User: What is the target?

Reply: It is a YraN family protein from a Phycisphaerae bacterium, possibly just one domain of it, and the binder is a nanobody. All structures and binding effects described here are predictions, not measurements.

User: Here are the sequences, numbered sequentially rather than by an antibody scheme.

Target: MLLQSLFSGTNNSRSTTAKRIGNFGEQFASKYLNRAGWAIISRNLHFGHDELDILALDPSRKNLVIIEVRTTASGGAPERTVTHKKRRALSRIARALKSEAQQHNCRLRVDIITIRIVANTHEIRHFKAVAVV

Starting nanobody: QVQLVETGGGLVQAGGSLRLSCAASGNISSIFIMGWYRQAPGKQRELVAAIFSRGRKIYADSVQGRFTISRDNAKNAVYLQMNSLTPEDTAVYFCNAILKLRRRPPPIGMYWGQGTQVTVSS

Structure prediction before any mutation:
Amino acid sequence: MLLQSLFSGTNNSRSTTAKRIGNFGEQFASKYLNRAGWAIISRNLHFGHDELDILALDPSRKNLVIIEVRTTASGGAPERTVTHKKRRALSRIARALKSEAQQHNCRLRVDIITIRIVANTHEIRHFKAVAVV
Amino acid sequence: QVQLVETGGGLVQAGGSLRLSCAASGNISSIFIMGWYRQAPGKQRELVAAIFSRGRKIYADSVQGRFTISRDNAKNAVYLQMNSLTPEDTAVYFCNAILKLRRRPPPIGMYWGQGTQVTVSS
Repeated sequence: MLLQSLFSGTNNSRSTTAKRIGNFGEQFASKYLNRAGWAIISRNLHFGHDELDILALDPSRKNLVIIEVRTTASGGAPERTVTHKKRRALSRIARALKSEAQQHNCRLRVDIITIRIVANTHEIRHFKAVAVV
Repeated sequence: QVQLVETGGGLVQAGGSLRLSCAASGNISSIFIMGWYRQAPGKQRELVAAIFSRGRKIYADSVQGRFTISRDNAKNAVYLQMNSLTPEDTAVYFCNAILKLRRRPPPIGMYWGQGTQVTVSS
């Protein structure tokens, strides 16, 4: 039920397909994080109008991490698609959480996970401690 | 050793209300986040609402405006007031806390309750 479900033709619009690809990418990222010993706090959070893909504690439990997940089925380099607007949104969320994390001796960090879907496979890359403004 | 004990689940008719409560006990130094997650049959566990130690609240889109989370830091307790319930709210609701124990050295950890069933009938 992997890539075949992403491209099923029964109700396929570009908006619907892009949403399914994004949701599939977040599932892959979550499995990767679980296998790597992360504790996922939440997925698909909202801070006002800003969206947060994954909030988690890293395996050391010293970092509260905001994780942006970028997915493509086109074979491009999804890590290079993080826009200036998105970086600003991530920065706003990070500022809102920084004092909370510090109060509990936990550092705030932003990571990017990229998922590239190619045929019946996928490639995961994890970019840690990405600078946002 | 940490225990999270949920109360307040049960059966309610659509349009009704329920109030869930959860208290954390054990050798706890501080609680960073408390919240509620839910899992319906065949679905992944999802966040419903969370509240940070300084009072910031987070809600899932599906419950915004209908559910209210609150916290009593003195009791290490979190509450979820659920109004305008629909059958889509039927799930096992889990209390969750991100907290530090008084042990040394005390890393922050994530802890779960056993869950309480909420069933909304039409």

Where is the site?

Reply: It spans the target's strand residues from Ala39 to Phe47, nearby Leu55, Leu57 and Leu64, a helical stretch from Ala96 to His104, and loop residues Arg61 and Cys106. Each design is compared with the parent sequence, the best so far.

User: What happens with binder Ser30 to Thr and Phe32 to Tyr, in CDR1?

Reply: Ser30 hydrogen-bonds to target His104, while Phe32 rests against target Leu64, Glu100 and His104. The calculation strongly disfavors this design and finds no reliable pose. Tyrosine's hydroxyl may be hard to bury there, though either substitution could be responsible.

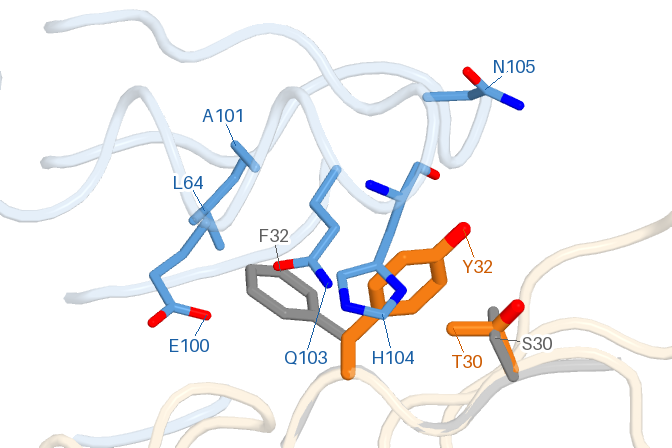
Ser30 to Thr and Phe32 to Tyr are overlaid on the parent's pose near target Leu64, Glu100 and His104, with old side chains gray, new ones orange and target residues blue. Each close-up shows one of several predicted models, with close polar atoms joined by dashes; the text follows the consensus of the predictions, so the two can differ.

User: And binder Ser30 to Val with Ile98 to Leu?

Reply: Ser30 bonds to target His104, and Ile98, in CDR3, lies against target Ile41. The pair is predicted to weaken binding greatly, leaving the pose uncertain. Valine cannot make serine's hydrogen bond, and leucine's different branching may fit less well.

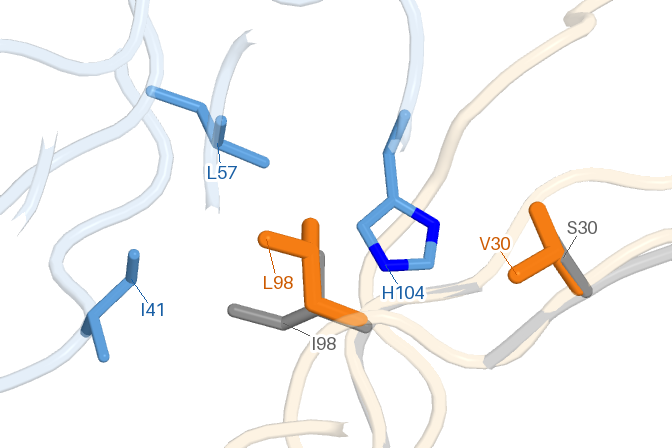
Ser30 to Val and Ile98 to Leu are overlaid on the parent's pose near target Ile41, Leu57 and His104.

User: What about binder Ser30 to Asn with Phe32 to Leu?

Reply: Both original residues meet target His104, and Phe32 also covers Leu64 and Glu100. The modelled interface deteriorates, and no dependable pose emerges. Leucine may fill the ring's space poorly, but its effect is inseparable from asparagine's.

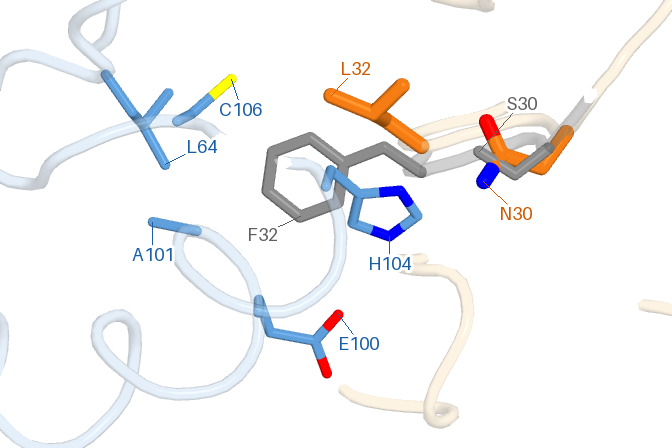
Ser30 to Asn and Phe32 to Leu appear with target Leu64, Glu100 and His104.

User: Does binder Pro107 to Val matter?

Reply: This CDR3 proline has no consistent target contact. The design is expected to be a much weaker binder, with an unresolved pose. Contacts do not explain this; proline's rigidity may help shape the loop.

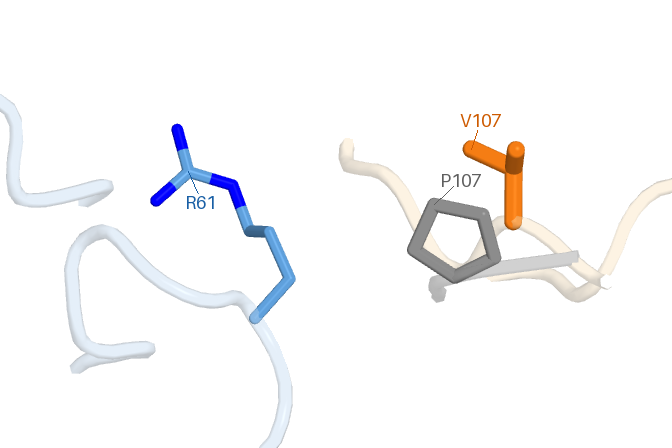
Pro107 to Val is overlaid on the parent's pose beside target Arg61.

User: How about binder Ser53 to Gly and Gly55 to Pro, in CDR2?

Reply: Ser53 hydrogen-bonds to target Glu100, Gln103 and His104, while Gly55 grazes Glu100. The modelled interface deteriorates sharply, with no trustworthy placement. Losing the hydroxyl could be costly, as could proline, which restricts the backbone and lacks an amide hydrogen.

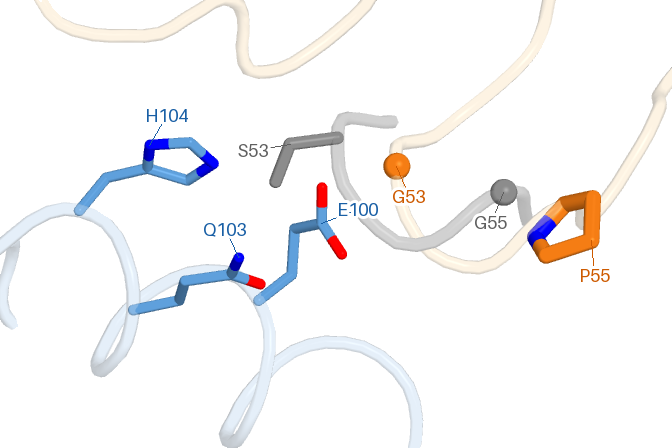
Ser53 to Gly and Gly55 to Pro appear with target Glu100, Gln103 and His104.

User: What if binder Phe32 to Tyr accompanies Met110 to Val?

Reply: Phe32 sits against target Leu64, Glu100 and His104; Met110, in CDR3, against Ala39 and Ile41. The combination is heavily disfavored by the calculation, and its pose is unclear. Tyr32's recurrence casts suspicion on it, although valine may also be too short to replace methionine.

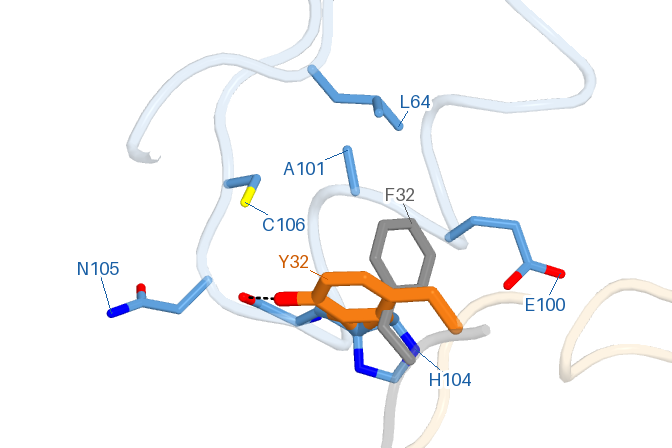
Phe32 to Tyr is shown among target Leu64, Glu100, Ala101 and His104.

User: And binder Phe52 to Glu with Arg56 to Met?

Reply: In CDR2, Phe52 contacts target Leu97 and Glu100, and Arg56 leans on target Phe47. A much weaker binder is expected, with no settled pose. Glutamate would put negative charge beside Glu100, while methionine removes a possible cation–aromatic attraction.

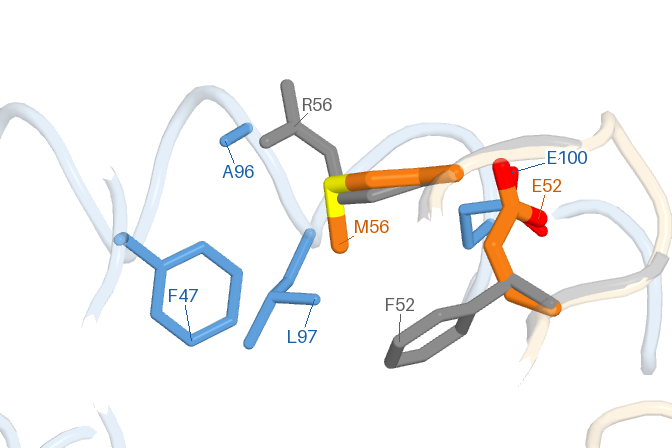
Phe52 to Glu and Arg56 to Met are overlaid on the parent's pose near target Phe47, Leu97 and Glu100.

User: What does binder Ser30 to Gly with Met110 to Tyr do?

Reply: Ser30 bonds to target His104, and Met110 touches target Ala39 and Ile41. These substitutions are predicted to weaken binding, and the docking is uncertain. Glycine gives up the hydroxyl, and a rigid ring may adapt less readily than methionine.

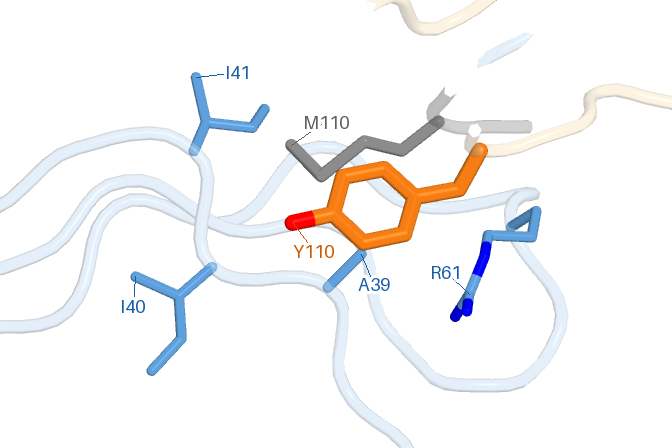
Met110 to Tyr is shown near target Ala39, Ile40, Ile41 and Arg61.

User: What about binder Ile58 to Leu alone?

Reply: Ile58, in CDR2, contacts target Leu45. The modelled interface is about as good as before, so the parent sequence stays. Leucine touches both Leu45 and Phe47, suggesting this hydrophobic patch accepts either shape.

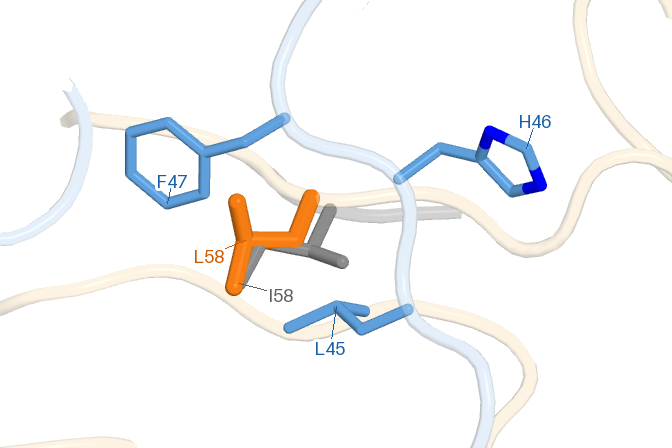
Ile58 to Leu appears beside target Leu45, His46 and Phe47.

User: And binder Ile33 to Val with Ser53 to Arg?

Reply: Ile33, in CDR1, only brushes target Ile41, whereas Ser53 bonds to target Glu100, Gln103 and His104. The calculation strongly disfavors the design, yielding no credible pose. Arginine may be too bulky for serine's niche, though valine's part is unknown.

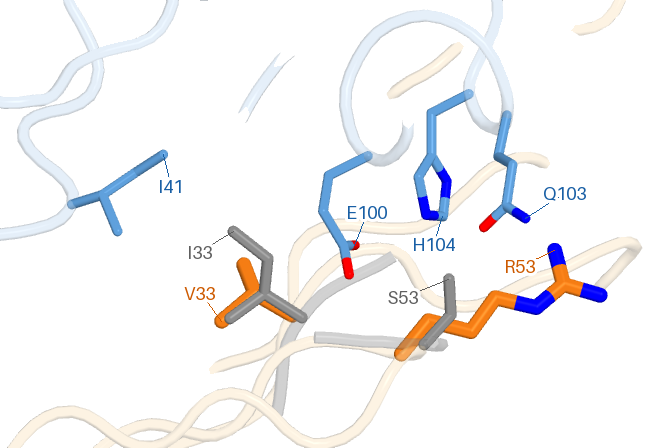
Ile33 to Val and Ser53 to Arg appear with target Ile41, Glu100, Gln103 and His104.

User: How does binder Ser53 to Lys with Arg56 to Glu fare?

Reply: Ser53 bonds to those same helix residues, and Arg56 rests on target Phe47. Weaker binding is predicted, without a reliable pose. Lysine, like glycine and arginine, probably cannot reproduce serine's short-range bonds, and Glu56 might repel target Glu100.

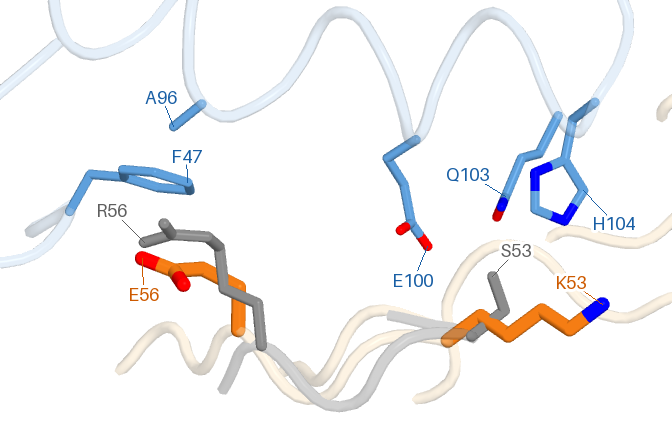
Ser53 to Lys and Arg56 to Glu appear with target Phe47, Glu100, Gln103 and His104.

User: What about binder Phe52 to Ser with Ile58 to Ala?

Reply: Phe52 covers target Leu97 and Glu100, and Ile58 meets target Leu45. The modelled interface deteriorates, and the placement is doubtful. Both substitutions remove nonpolar bulk, probably leaving hydrophobic target surface uncovered.

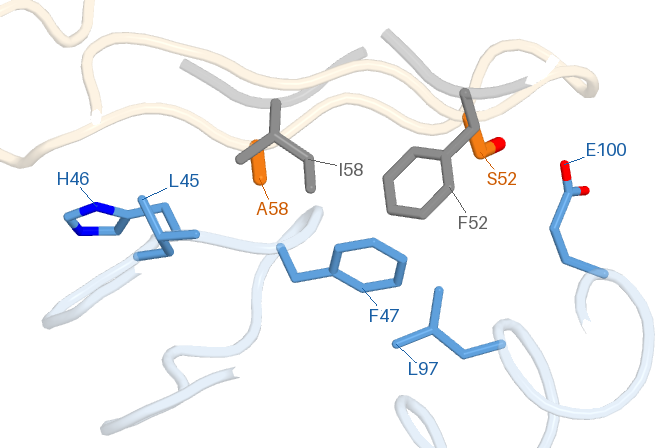
Phe52 to Ser and Ile58 to Ala appear with target Leu45, Phe47, Leu97 and Glu100.

User: And binder Arg54 to Leu with Ile58 to Leu?

Reply: Arg54, in CDR2, hydrogen-bonds to target Ser99, lies along Glu100 and Gln103, and bonds to Glu100 through its backbone. Ile58 contacts target Leu45. The design is favored by the calculation and becomes the parent sequence.

Leu54 nestles against Ser99 and Glu100, keeping the backbone bond, and Leu58 adds Phe47. The backbones of binder Ser53, Gly55 and Arg56 now also bond to Glu100, although binder Gln44 loses target Arg43 and binder Met110 loses Ala39. Since Leu58 alone makes little difference, Leu54 probably drives the gain, perhaps by letting the loop settle around Glu100.

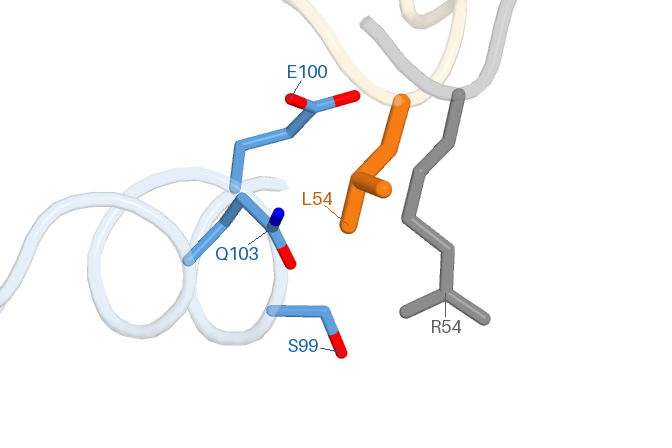
Arg54 to Leu is shown against target Ser99, Glu100 and Gln103.

User: What happens with binder Ile108 to Phe?

Reply: In the current parent sequence, this CDR3 residue contacts target Arg61. The substitution is predicted to strengthen binding and is carried forward. Phenylalanine keeps Arg61 and reaches His104, while binder Phe32 gains target Cys106. The larger ring plausibly fills space between the target's loop and helix.

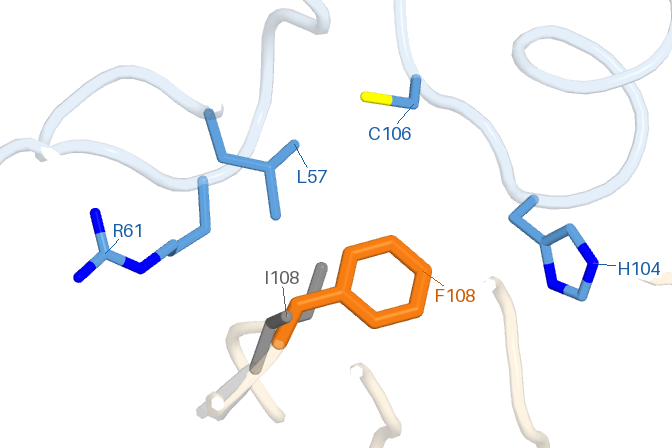
Ile108 to Phe appears among target Leu57, Arg61, His104 and Cys106.

User: And binder Ser30 to Thr with Pro106 to Asp?

Reply: Ser30 now only skims target His104, and Pro106, in CDR3, has no lasting target contact. The modelled interface improves, and both substitutions enter the parent sequence. Thr30 still skims His104, and Asp106 makes no consistent contact. Elsewhere, binder Arg56 gains target Ala96, while binder Ser53 loses packing against His104. These contacts do not explain the gain, and neither substitution can be credited alone. Threonine's acceptability here does add suspicion to its earlier partner, Tyr32.

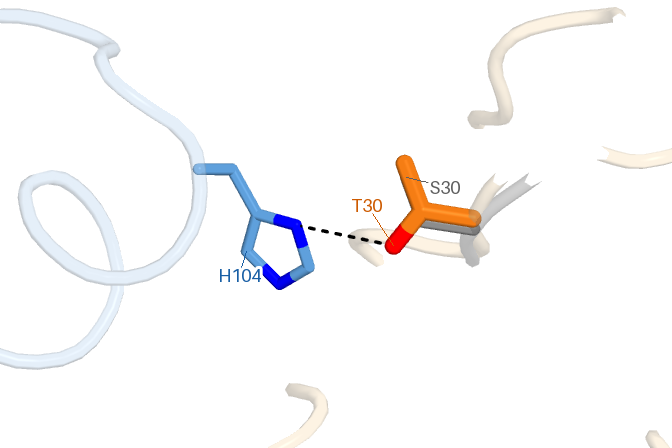
Ser30 to Thr is shown beside target His104.

User: Which design is best overall?

Reply: The one carrying Ser30 to Thr, Arg54 to Leu, Ile58 to Leu, Pro106 to Asp and Ile108 to Phe. It is expected to be a much stronger binder than the starting nanobody, and its interface is confidently predicted.

Final sequence: QVQLVETGGGLVQAGGSLRLSCAASGNISTIFIMGWYRQAPGKQRELVAAIFSLGRKLYADSVQGRFTISRDNAKNAVYLQMNSLTPEDTAVYFCNAILKLRRRPDPFGMYWGQGTQVTVSS

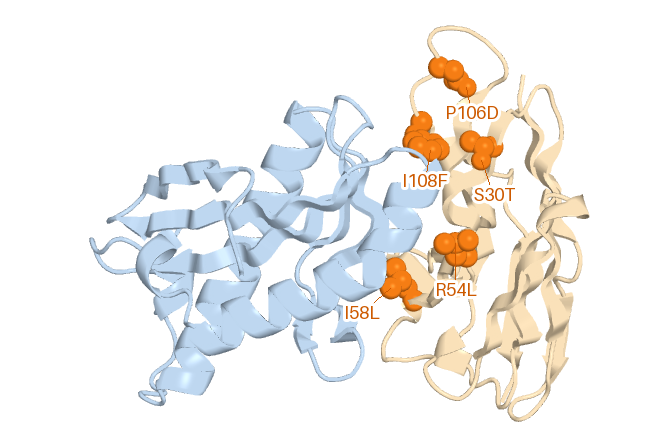
The whole final complex shows the target in pale blue, the binder in pale orange and the changed side chains as orange spheres.

User: What does this target want from a binder?

Reply: The predictions favor a CDR2 whose backbone, from Ser53 to Arg56, hydrogen-bonds to target Glu100. That loop appears to suit a small hydroxyl side chain at 53, leucine at 54, glycine at 55 and arginine at 56, against target Phe47 and Ala96. Phenylalanines at binder positions 32, 52 and 108 cover the helix around Leu97, Glu100 and His104.

On the target's strands, the predictions favor nonpolar side chains: leucine or isoleucine at binder 58 for Leu45 and Phe47, Ile98 for Ile41 and Leu57, and Met110 for Ala39. Binder framework residues Tyr37, Gln44 and Asp61 add hydrogen bonds to the target's Ile41 backbone, Arg43 and His46.

The clearest thing to avoid is valine in place of binder Pro107, a proline that finally rests on target Arg61. More tentatively, because the evidence comes from paired substitutions, the predictions disfavor tyrosine or leucine at 32, polar replacements at 52, glycine or long basic residues at 53, and loss of Arg56.